# Redesigning a minibinder for adenylyl-sulfate kinase

The target is adenylyl-sulfate kinase.

Target sequence: MVVVTPNSYYRPSGTVAVNTLVAVSGVPGTGKTTVAEAIADRIDATVLRTDVVRKELYDAPEYTDAETETVYDEVLDRARERLDSESVVVDATFKTRAVRDAARAVAEETGATFRLVGVECDDAVVRERIRERTDDESDADIEVYELFREQYEPLDAPDLVVDNSGTLAETFDQLDDL

Starting binder: MNFEGLPFPEFLDAAADVYAEQIKAAKSDEERERIKKSFLRFVVDERSPGDDEEQEQFFADVGQKLRKIVNAQ

Predicted structure:
Amino acid sequence: MVVVTPNSYYRPSGTVAVNTLVAVSGVPGTGKTTVAEAIADRIDATVLRTDVVRKELYDAPEYTDAETETVYDEVLDRARERLDSESVVVDATFKTRAVRDAARAVAEETGATFRLVGVECDDAVVRERIRERTDDESDADIEVYELFREQYEPLDAPDLVVDNSGTLAETFDQLDDL
Amino acid sequence: MNFEGLPFPEFLDAAADVYAEQIKAAKSDEERERIKKSFLRFVVDERSPGDDEEQEQFFADVGQKLRKIVNAQ
Repeated sequence: MVVVTPNSYYRPSGTVAVNTLVAVSGVPGTGKTTVAEAIADRIDATVLRTDVVRKELYDAPEYTDAETETVYDEVLDRARERLDSESVVVDATFKTRAVRDAARAVAEETGATFRLVGVECDDAVVRERIRERTDDESDADIEVYELFREQYEPLDAPDLVVDNSGTLAETFDQLDDL
Repeated sequence: MNFEGLPFPEFLDAAADVYAEQIKAAKSDEERERIKKSFLRFVVDERSPGDDEEQEQFFADVGQKLRKIVNAQ
């Protein structure tokens, strides 16, 4: 007998699946969005993005910590609502333990599986990608990257760490381990 | 100057004005470099976007403003 429980839904194969909340975290320039979208395609999840929610809440964003906290609260409230019927990938920075813990709590509250996915990329590769986008004007962009990198708290026990330094095929092959 | 409640473009303009005055008063290239790094750190500490697309636009806006400060001499 297939039993439907909170935060699960029937799959085409007739098995009962528990919905998953995926938090994707990575230092700026690592390609988090590419990985988040690939995960969402693989698990048939909805992607929630902080940039989309911020634009819905604010006509003229400030990008302050207080504003970002409000955006995370709204994203996680939406995730909580959606996890009853579907899996969710949250594409945000998740640079602090506090916001990662908040996402984990949403999964616990809804009975969903929680996955923390780190996205890494060799520093030299990130710097080269920045230079390619900005030509002769890369010095400020590289300095900003370094400063954001300093704000990033280490991941505690991530479920998967994806190395996005190589080809897309190499990156996506790692997602089989999720 | 009070930066509270400013939209990001206005915040960036206001911060750039403060740091441009410091650049004008600087007496060495070493001091100018420290002031440029201080500007970048101040902006990044005060404002933080949440995903790669927001970060990319953030980088571009900050870089443009820094170049304006440097060239205002």

All structures and binding effects here are computational predictions, with no experimental measurements behind them.

1. The first mutant tries D51R + V62M, and predicted binding drops sharply against the baseline, the best design so far. The binder's loop residue Asp51 hydrogen-bonds to the backbone of the target's own Asp51, putting like charges close together, while the binder's Val62, in helix 3, only grazes target Val144. Arginine might seem a natural answer to that repulsion, but the mutant has no reliable bound structure, and the two replacements cannot be judged separately.

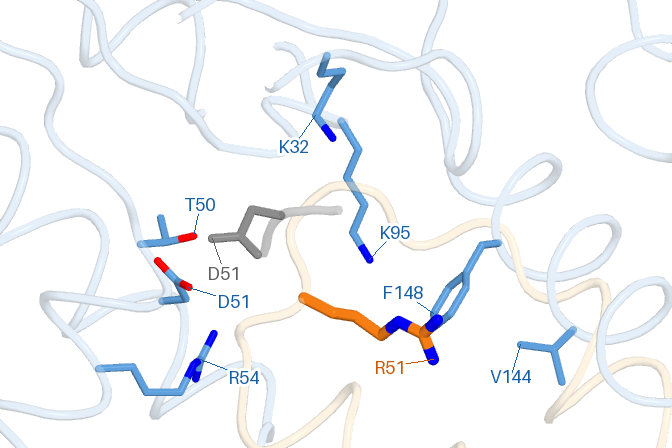
D51R overlaid on the earlier pose near target Lys32, Thr50, Asp51 and Arg54, with the old side chain gray, the new one orange and target residues blue. Here and below, any dashes link polar atoms that lie close in one sampled model; only those that persist from model to model count as bonds in the text.

2. Applied to the baseline, D51W is predicted to strongly disfavor binding. Tryptophan removes the negative charge beside target Asp51, but puts a large, rigid ring where a short side chain sat. The model cannot place the binder with confidence, possibly because this loop position lacks the room.

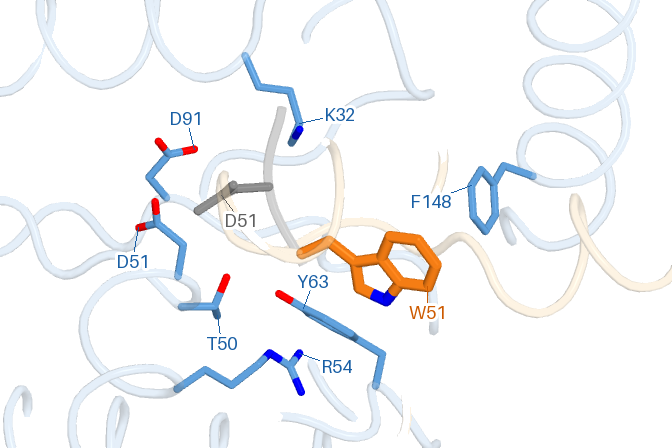
D51W overlaid on the earlier pose, with target Lys32, Thr50, Asp51 and Arg54.

3. The binder carrying L40F + D51Y falls far short of the baseline in modelled binding. Its original Leu40, in helix 2, rests against target Glu143, and no dependable pose shows what either new ring does. Tyrosine could share tryptophan's problem at binder position 51, though Phe40 may also contribute.

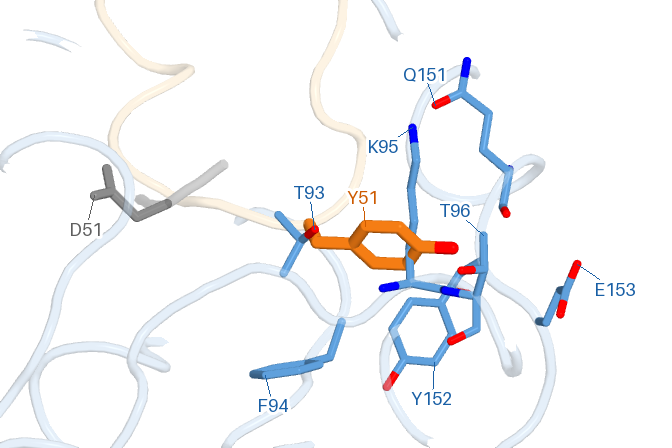
D51Y overlaid on the earlier pose, with target Thr93, Phe94, Lys95 and Tyr152.

4. The V44L mutant's predicted affinity is roughly maintained. In binder helix 2, Val44 meets a hydrophobic patch of target Val144, Leu147 and Phe148. Leucine keeps the latter two and the backbone hydrogen bond to target Gln151, but loses Val144. Elsewhere, binder Asp51 gains a salt bridge to target Lys32, while binder Gly50 loses its backbone hydrogen bond to target Thr93. The changes seem to cancel, and the baseline keeps valine.

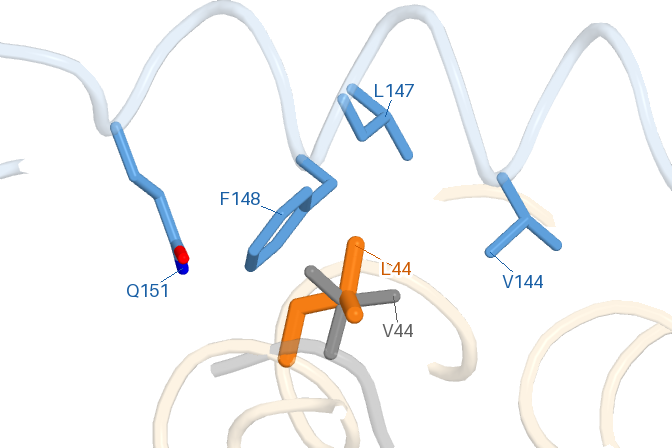
V44L with target Val144, Leu147, Phe148 and Gln151.

5. With R47Q + P49R, binding drops steeply, per the model. Both sit in the binder loop between helices 2 and 3. Arg47 lies along target Glu62, Tyr63 and Thr64, hydrogen-bonding to the Glu62 backbone, and Pro49 nestles against target Tyr63 and Phe148. No trustworthy complex emerges. Losing arginine's reach or proline's rigidity could each be responsible.

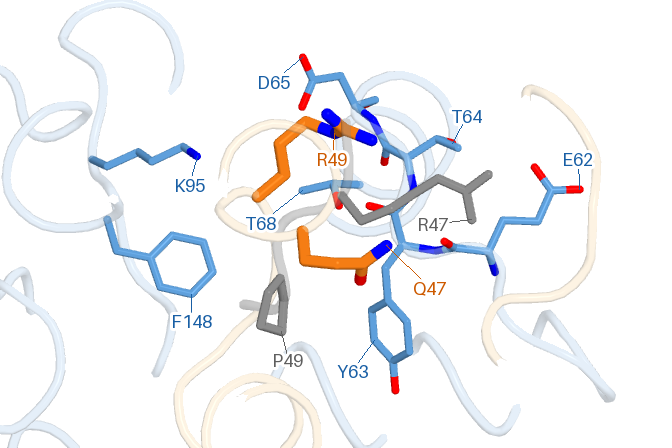
R47Q + P49R overlaid on the earlier pose, with target Glu62, Tyr63, Thr64 and Phe148.

6. D51E weighs heavily against binding in the prediction. Glutamate keeps the charge of the binder's aspartate and adds just one methylene group, yet the binder's placement becomes uncertain. Every larger residue tried here has now fared badly, whether positive, negative or aromatic, which suggests a tight space beside target Asp51.

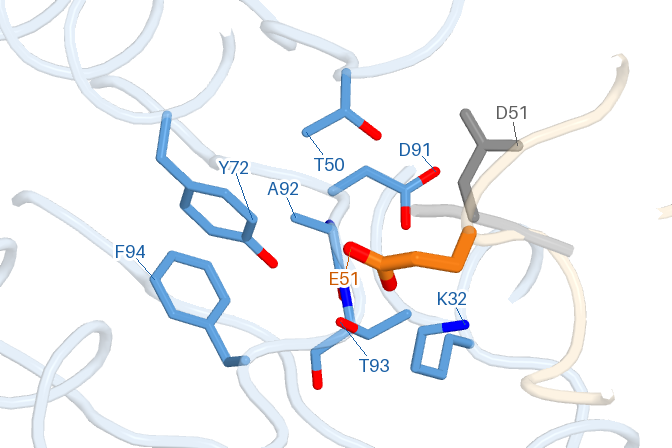
D51E overlaid on the earlier pose, with target Lys32, Thr50, Asp91 and Thr93.

7. Carrying F8V + E46D, the binder is predicted to perform far below the baseline. Its Phe8, in helix 1, leans on target Tyr63 and forms a backbone hydrogen bond with target Pro61. Its Glu46, in helix 2, only brushes target Tyr63, Thr64 and Asp65. Losing the aromatic contact is a plausible cause, but with paired replacements and no reliable pose, that remains a guess.

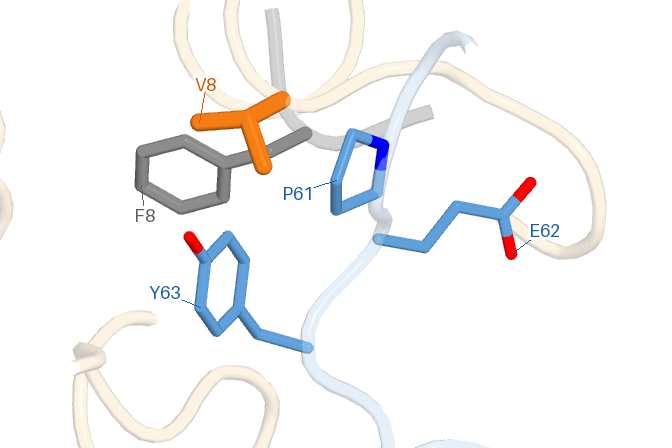
F8V with target Pro61, Glu62 and Tyr63.

8. Computed affinity for the D52E mutant stays about level. At the start of binder helix 3, Asp52 forms a salt bridge with target Lys32 and hydrogen-bonds to its backbone. Glutamate gives up the salt bridge but bonds to the backbone of target Gly31, Lys32 and Thr33. Backbone NH groups are good partners for a carboxylate, which may be why either acid serves. Asp52 stays in the baseline.

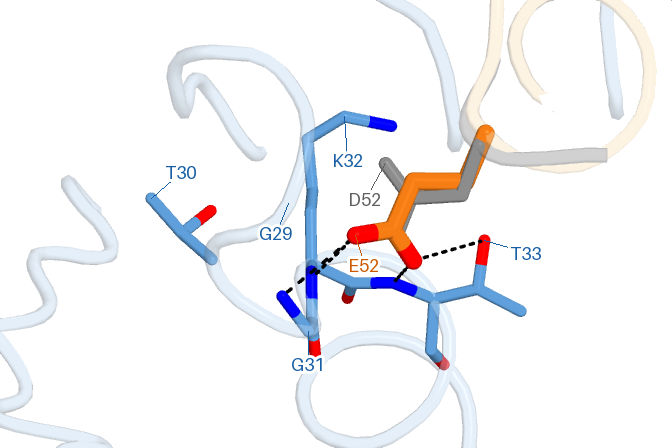
D52E with target Gly31, Lys32 and Thr33.

9. Trying E54K sends predicted binding far down. Glu54, in binder helix 3, forms a salt bridge with target Arg54 and lies against target Asp51 and Tyr63. The mutant has no well-defined pose, but the likely trouble is charge reversal, which would turn attraction to that arginine into repulsion.

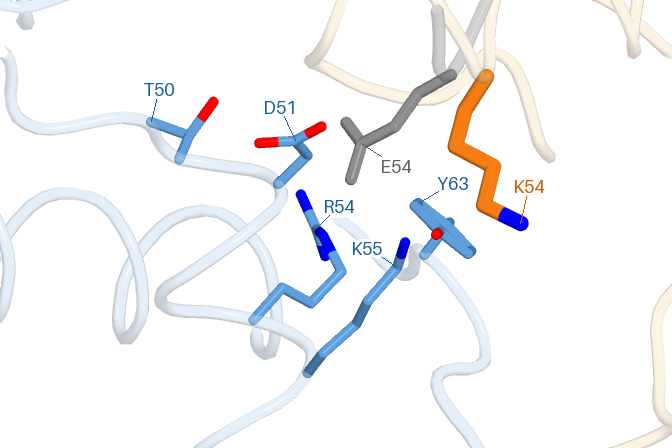
E54K with target Asp51, Arg54 and Tyr63.

10. Applied to the baseline, G50V favors binding in the model. The binder's loop glycine offers only backbone hydrogen bonds, to target Thr50 and Thr93. Valine stays bonded to Thr93 and adds side-chain packing against target Thr50, Thr68 and Tyr72, apparently filling space that glycine left empty. The gain comes despite lost salt bridges from binder Glu56 to target Arg133 and from binder Arg67 to target Glu137. G50V joins the baseline.

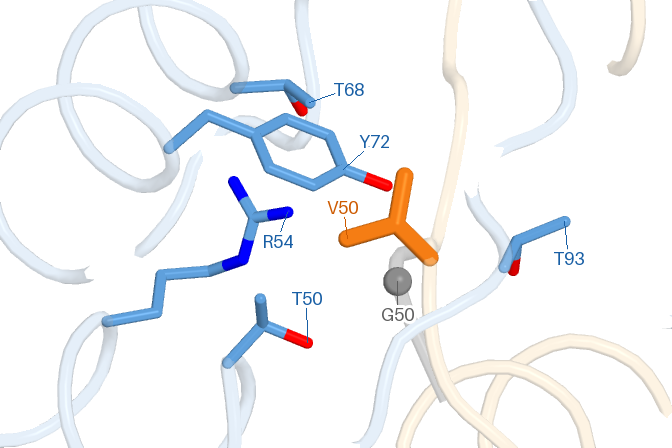
G50V with target Thr50, Thr68, Tyr72 and Thr93.

11. The binder carrying D51S + R67H outperforms the new baseline in predicted binding. Ser51 gives up aspartate's hydrogen bonds to target Thr50 and Asp51 and makes only light contact, but the like-charge pairing is gone. In binder helix 3, His67 skims target Asp136 and Glu137, where arginine had pressed against Glu137. A small neutral residue at position 51 plausibly relieves repulsion without crowding, although neither replacement is tested alone. Both are carried forward.

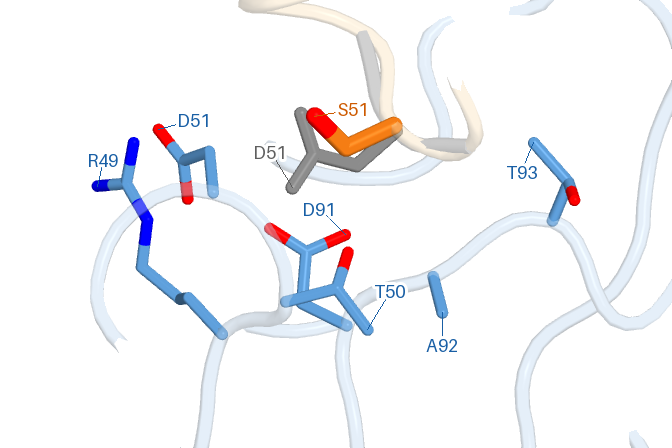
D51S with target Thr50, Asp51 and Thr93.

12. The K36M mutant's predicted affinity decreases greatly. Neither lysine nor methionine at this spot in binder helix 2 makes a lasting contact with the target. Small shifts occur elsewhere, including loss of the hydrogen bond from binder Ser48 to target Gln151, but the contacts do not explain so large a drop.

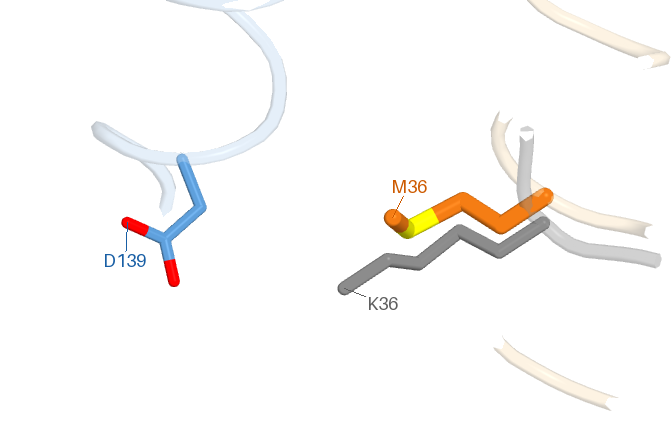
K36M with target Asp139.

13. With D52H + F58Y, modelled binding falls a long way. Binder Asp52 holds the backbone of target Lys32 and Thr33 and pairs with the Lys32 charge, whereas histidine makes only glancing contact with target Gly29 and Thr33. Further along binder helix 3, Tyr58 keeps phenylalanine's contacts with target Val144 and Phe148. Since glutamate was tolerated at position 52, the missing carboxylate is the likelier cause, though the added hydroxyl on Tyr58 cannot be cleared.

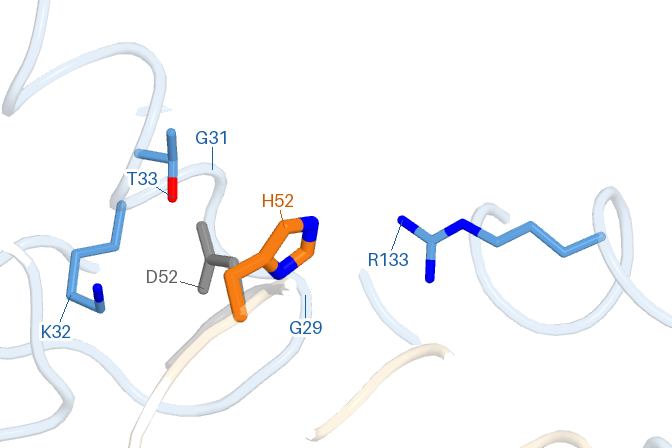
D52H with target Gly29, Lys32, Thr33 and Arg133.

14. G63R is expected to favor binding over the baseline. Gly63, in binder helix 3, hardly reaches target Glu137 and Asp141. Arginine spans the gap, forming salt bridges with both and lying against target Ala140, and binder Val44 picks up contact with target Val144. A long, positive side chain seems well matched to this acidic patch, and arginine also generally suits a helix better than glycine. G63R enters the baseline.

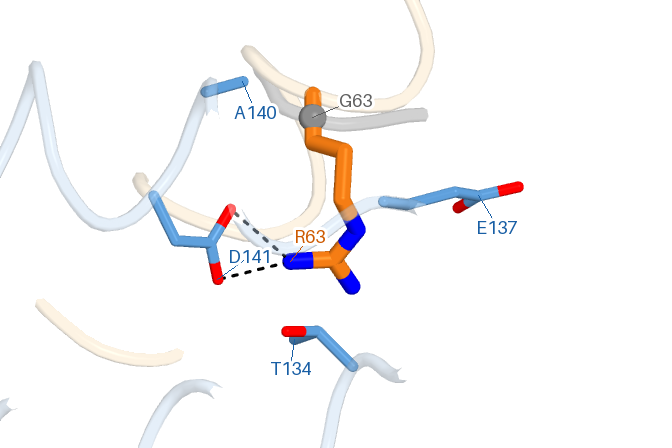
G63R with target Glu137, Ala140 and Asp141.

15. Carrying V62Y, the binder underperforms the baseline in the prediction. Where valine just brushed target Val144, tyrosine contacts target Ala140, Asp141 and Val144 and hydrogen-bonds to the first two. However, binder Ser48 loses its bond to target Lys95, binder Pro49 leaves target Tyr63, and binder Phe59 leaves target Tyr145. The bulky ring may nudge the binder out of position, so that local gains cost more elsewhere.

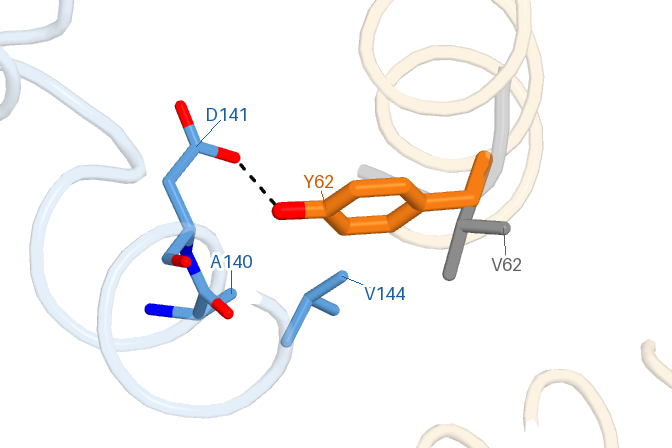
V62Y with target Ala140, Asp141 and Val144.

16. Predicted affinity decreases for the K37Y + F59Y mutant. In binder helix 2, Lys37 lies against target Glu143, while Tyr37 contacts target Leu147 instead. In binder helix 3, Tyr59 keeps phenylalanine's contacts with target Asp141, Val144, Tyr145 and Phe148, and a few hydrogen bonds appear elsewhere. Removing a positive charge near glutamate or adding a hydroxyl to a largely hydrophobic site could be costly, but the contacts do not settle it.

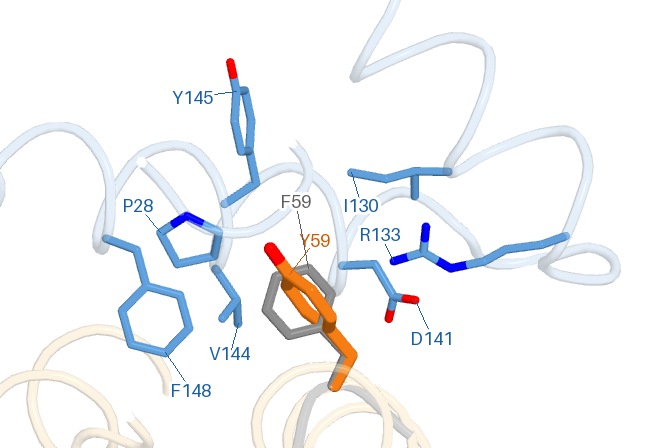
F59Y with target Asp141, Val144, Tyr145 and Phe148.

17. Trying V50G, a return to the original residue, lowers binding sharply, per the model. The binder loop loses valine's packing against target Thr50, Thr68 and Tyr72, along with its backbone hydrogen bonds to Thr50 and Thr93. Glycine sits only loosely near target Arg54, Ala92 and Thr93. This supports the idea that valine both fills a space and steadies the loop, and Val50 stays.

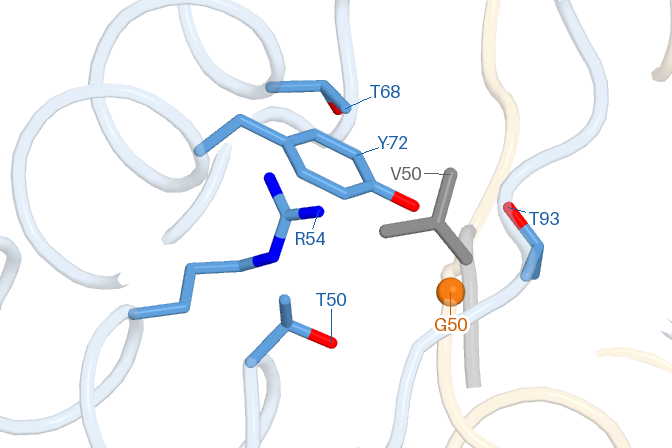
V50G with target Thr50, Arg54, Thr68, Tyr72 and Thr93.

The best design overall is mutant 14, carrying G50V + D51S + G63R + R67H. It is predicted to bind far better than the starting binder, and its interface is modelled with confidence.

Final sequence: MNFEGLPFPEFLDAAADVYAEQIKAAKSDEERERIKKSFLRFVVDERSPVSDEEQEQFFADVRQKLHKIVNAQ

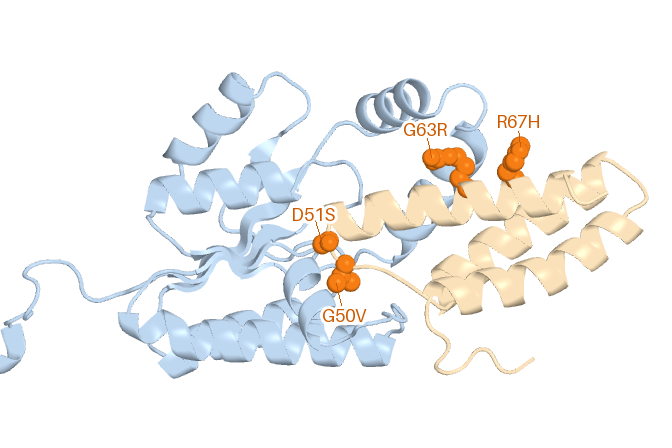
The final complex, with the target pale blue, the binder pale orange and side chains that differ from the start shown as orange spheres.

For this target, the predictions favor a snug binder loop flanked by hydrophobic and charged contacts. Binder position 50 does best with a compact hydrophobic side chain, valine, against target Thr50, Thr68 and Tyr72. Position 51 appears to suit something small and neutral, although serine was only tried together with His67. The charged sites favor an acid at binder position 52 for target Lys32 and the neighboring backbone, glutamate at 54 for target Arg54, and arginine at 63 for target Glu137 and Asp141.

The modelled hydrophobic contacts come from binder Val44, where leucine is tolerated, and Phe58 and Phe59, all gathered around target Val144 and Phe148. Binder Phe8, Arg47 and Pro49 surround target Tyr63. These and the helix 3 phenylalanines look worth keeping, though they were only replaced in double mutants.

The predictions argue against anything larger than aspartate at binder position 51, lysine at 54, tyrosine at 62 and a return to glycine at 50. They also favor keeping binder Lys36 over methionine, even though it has no stable contact with the target.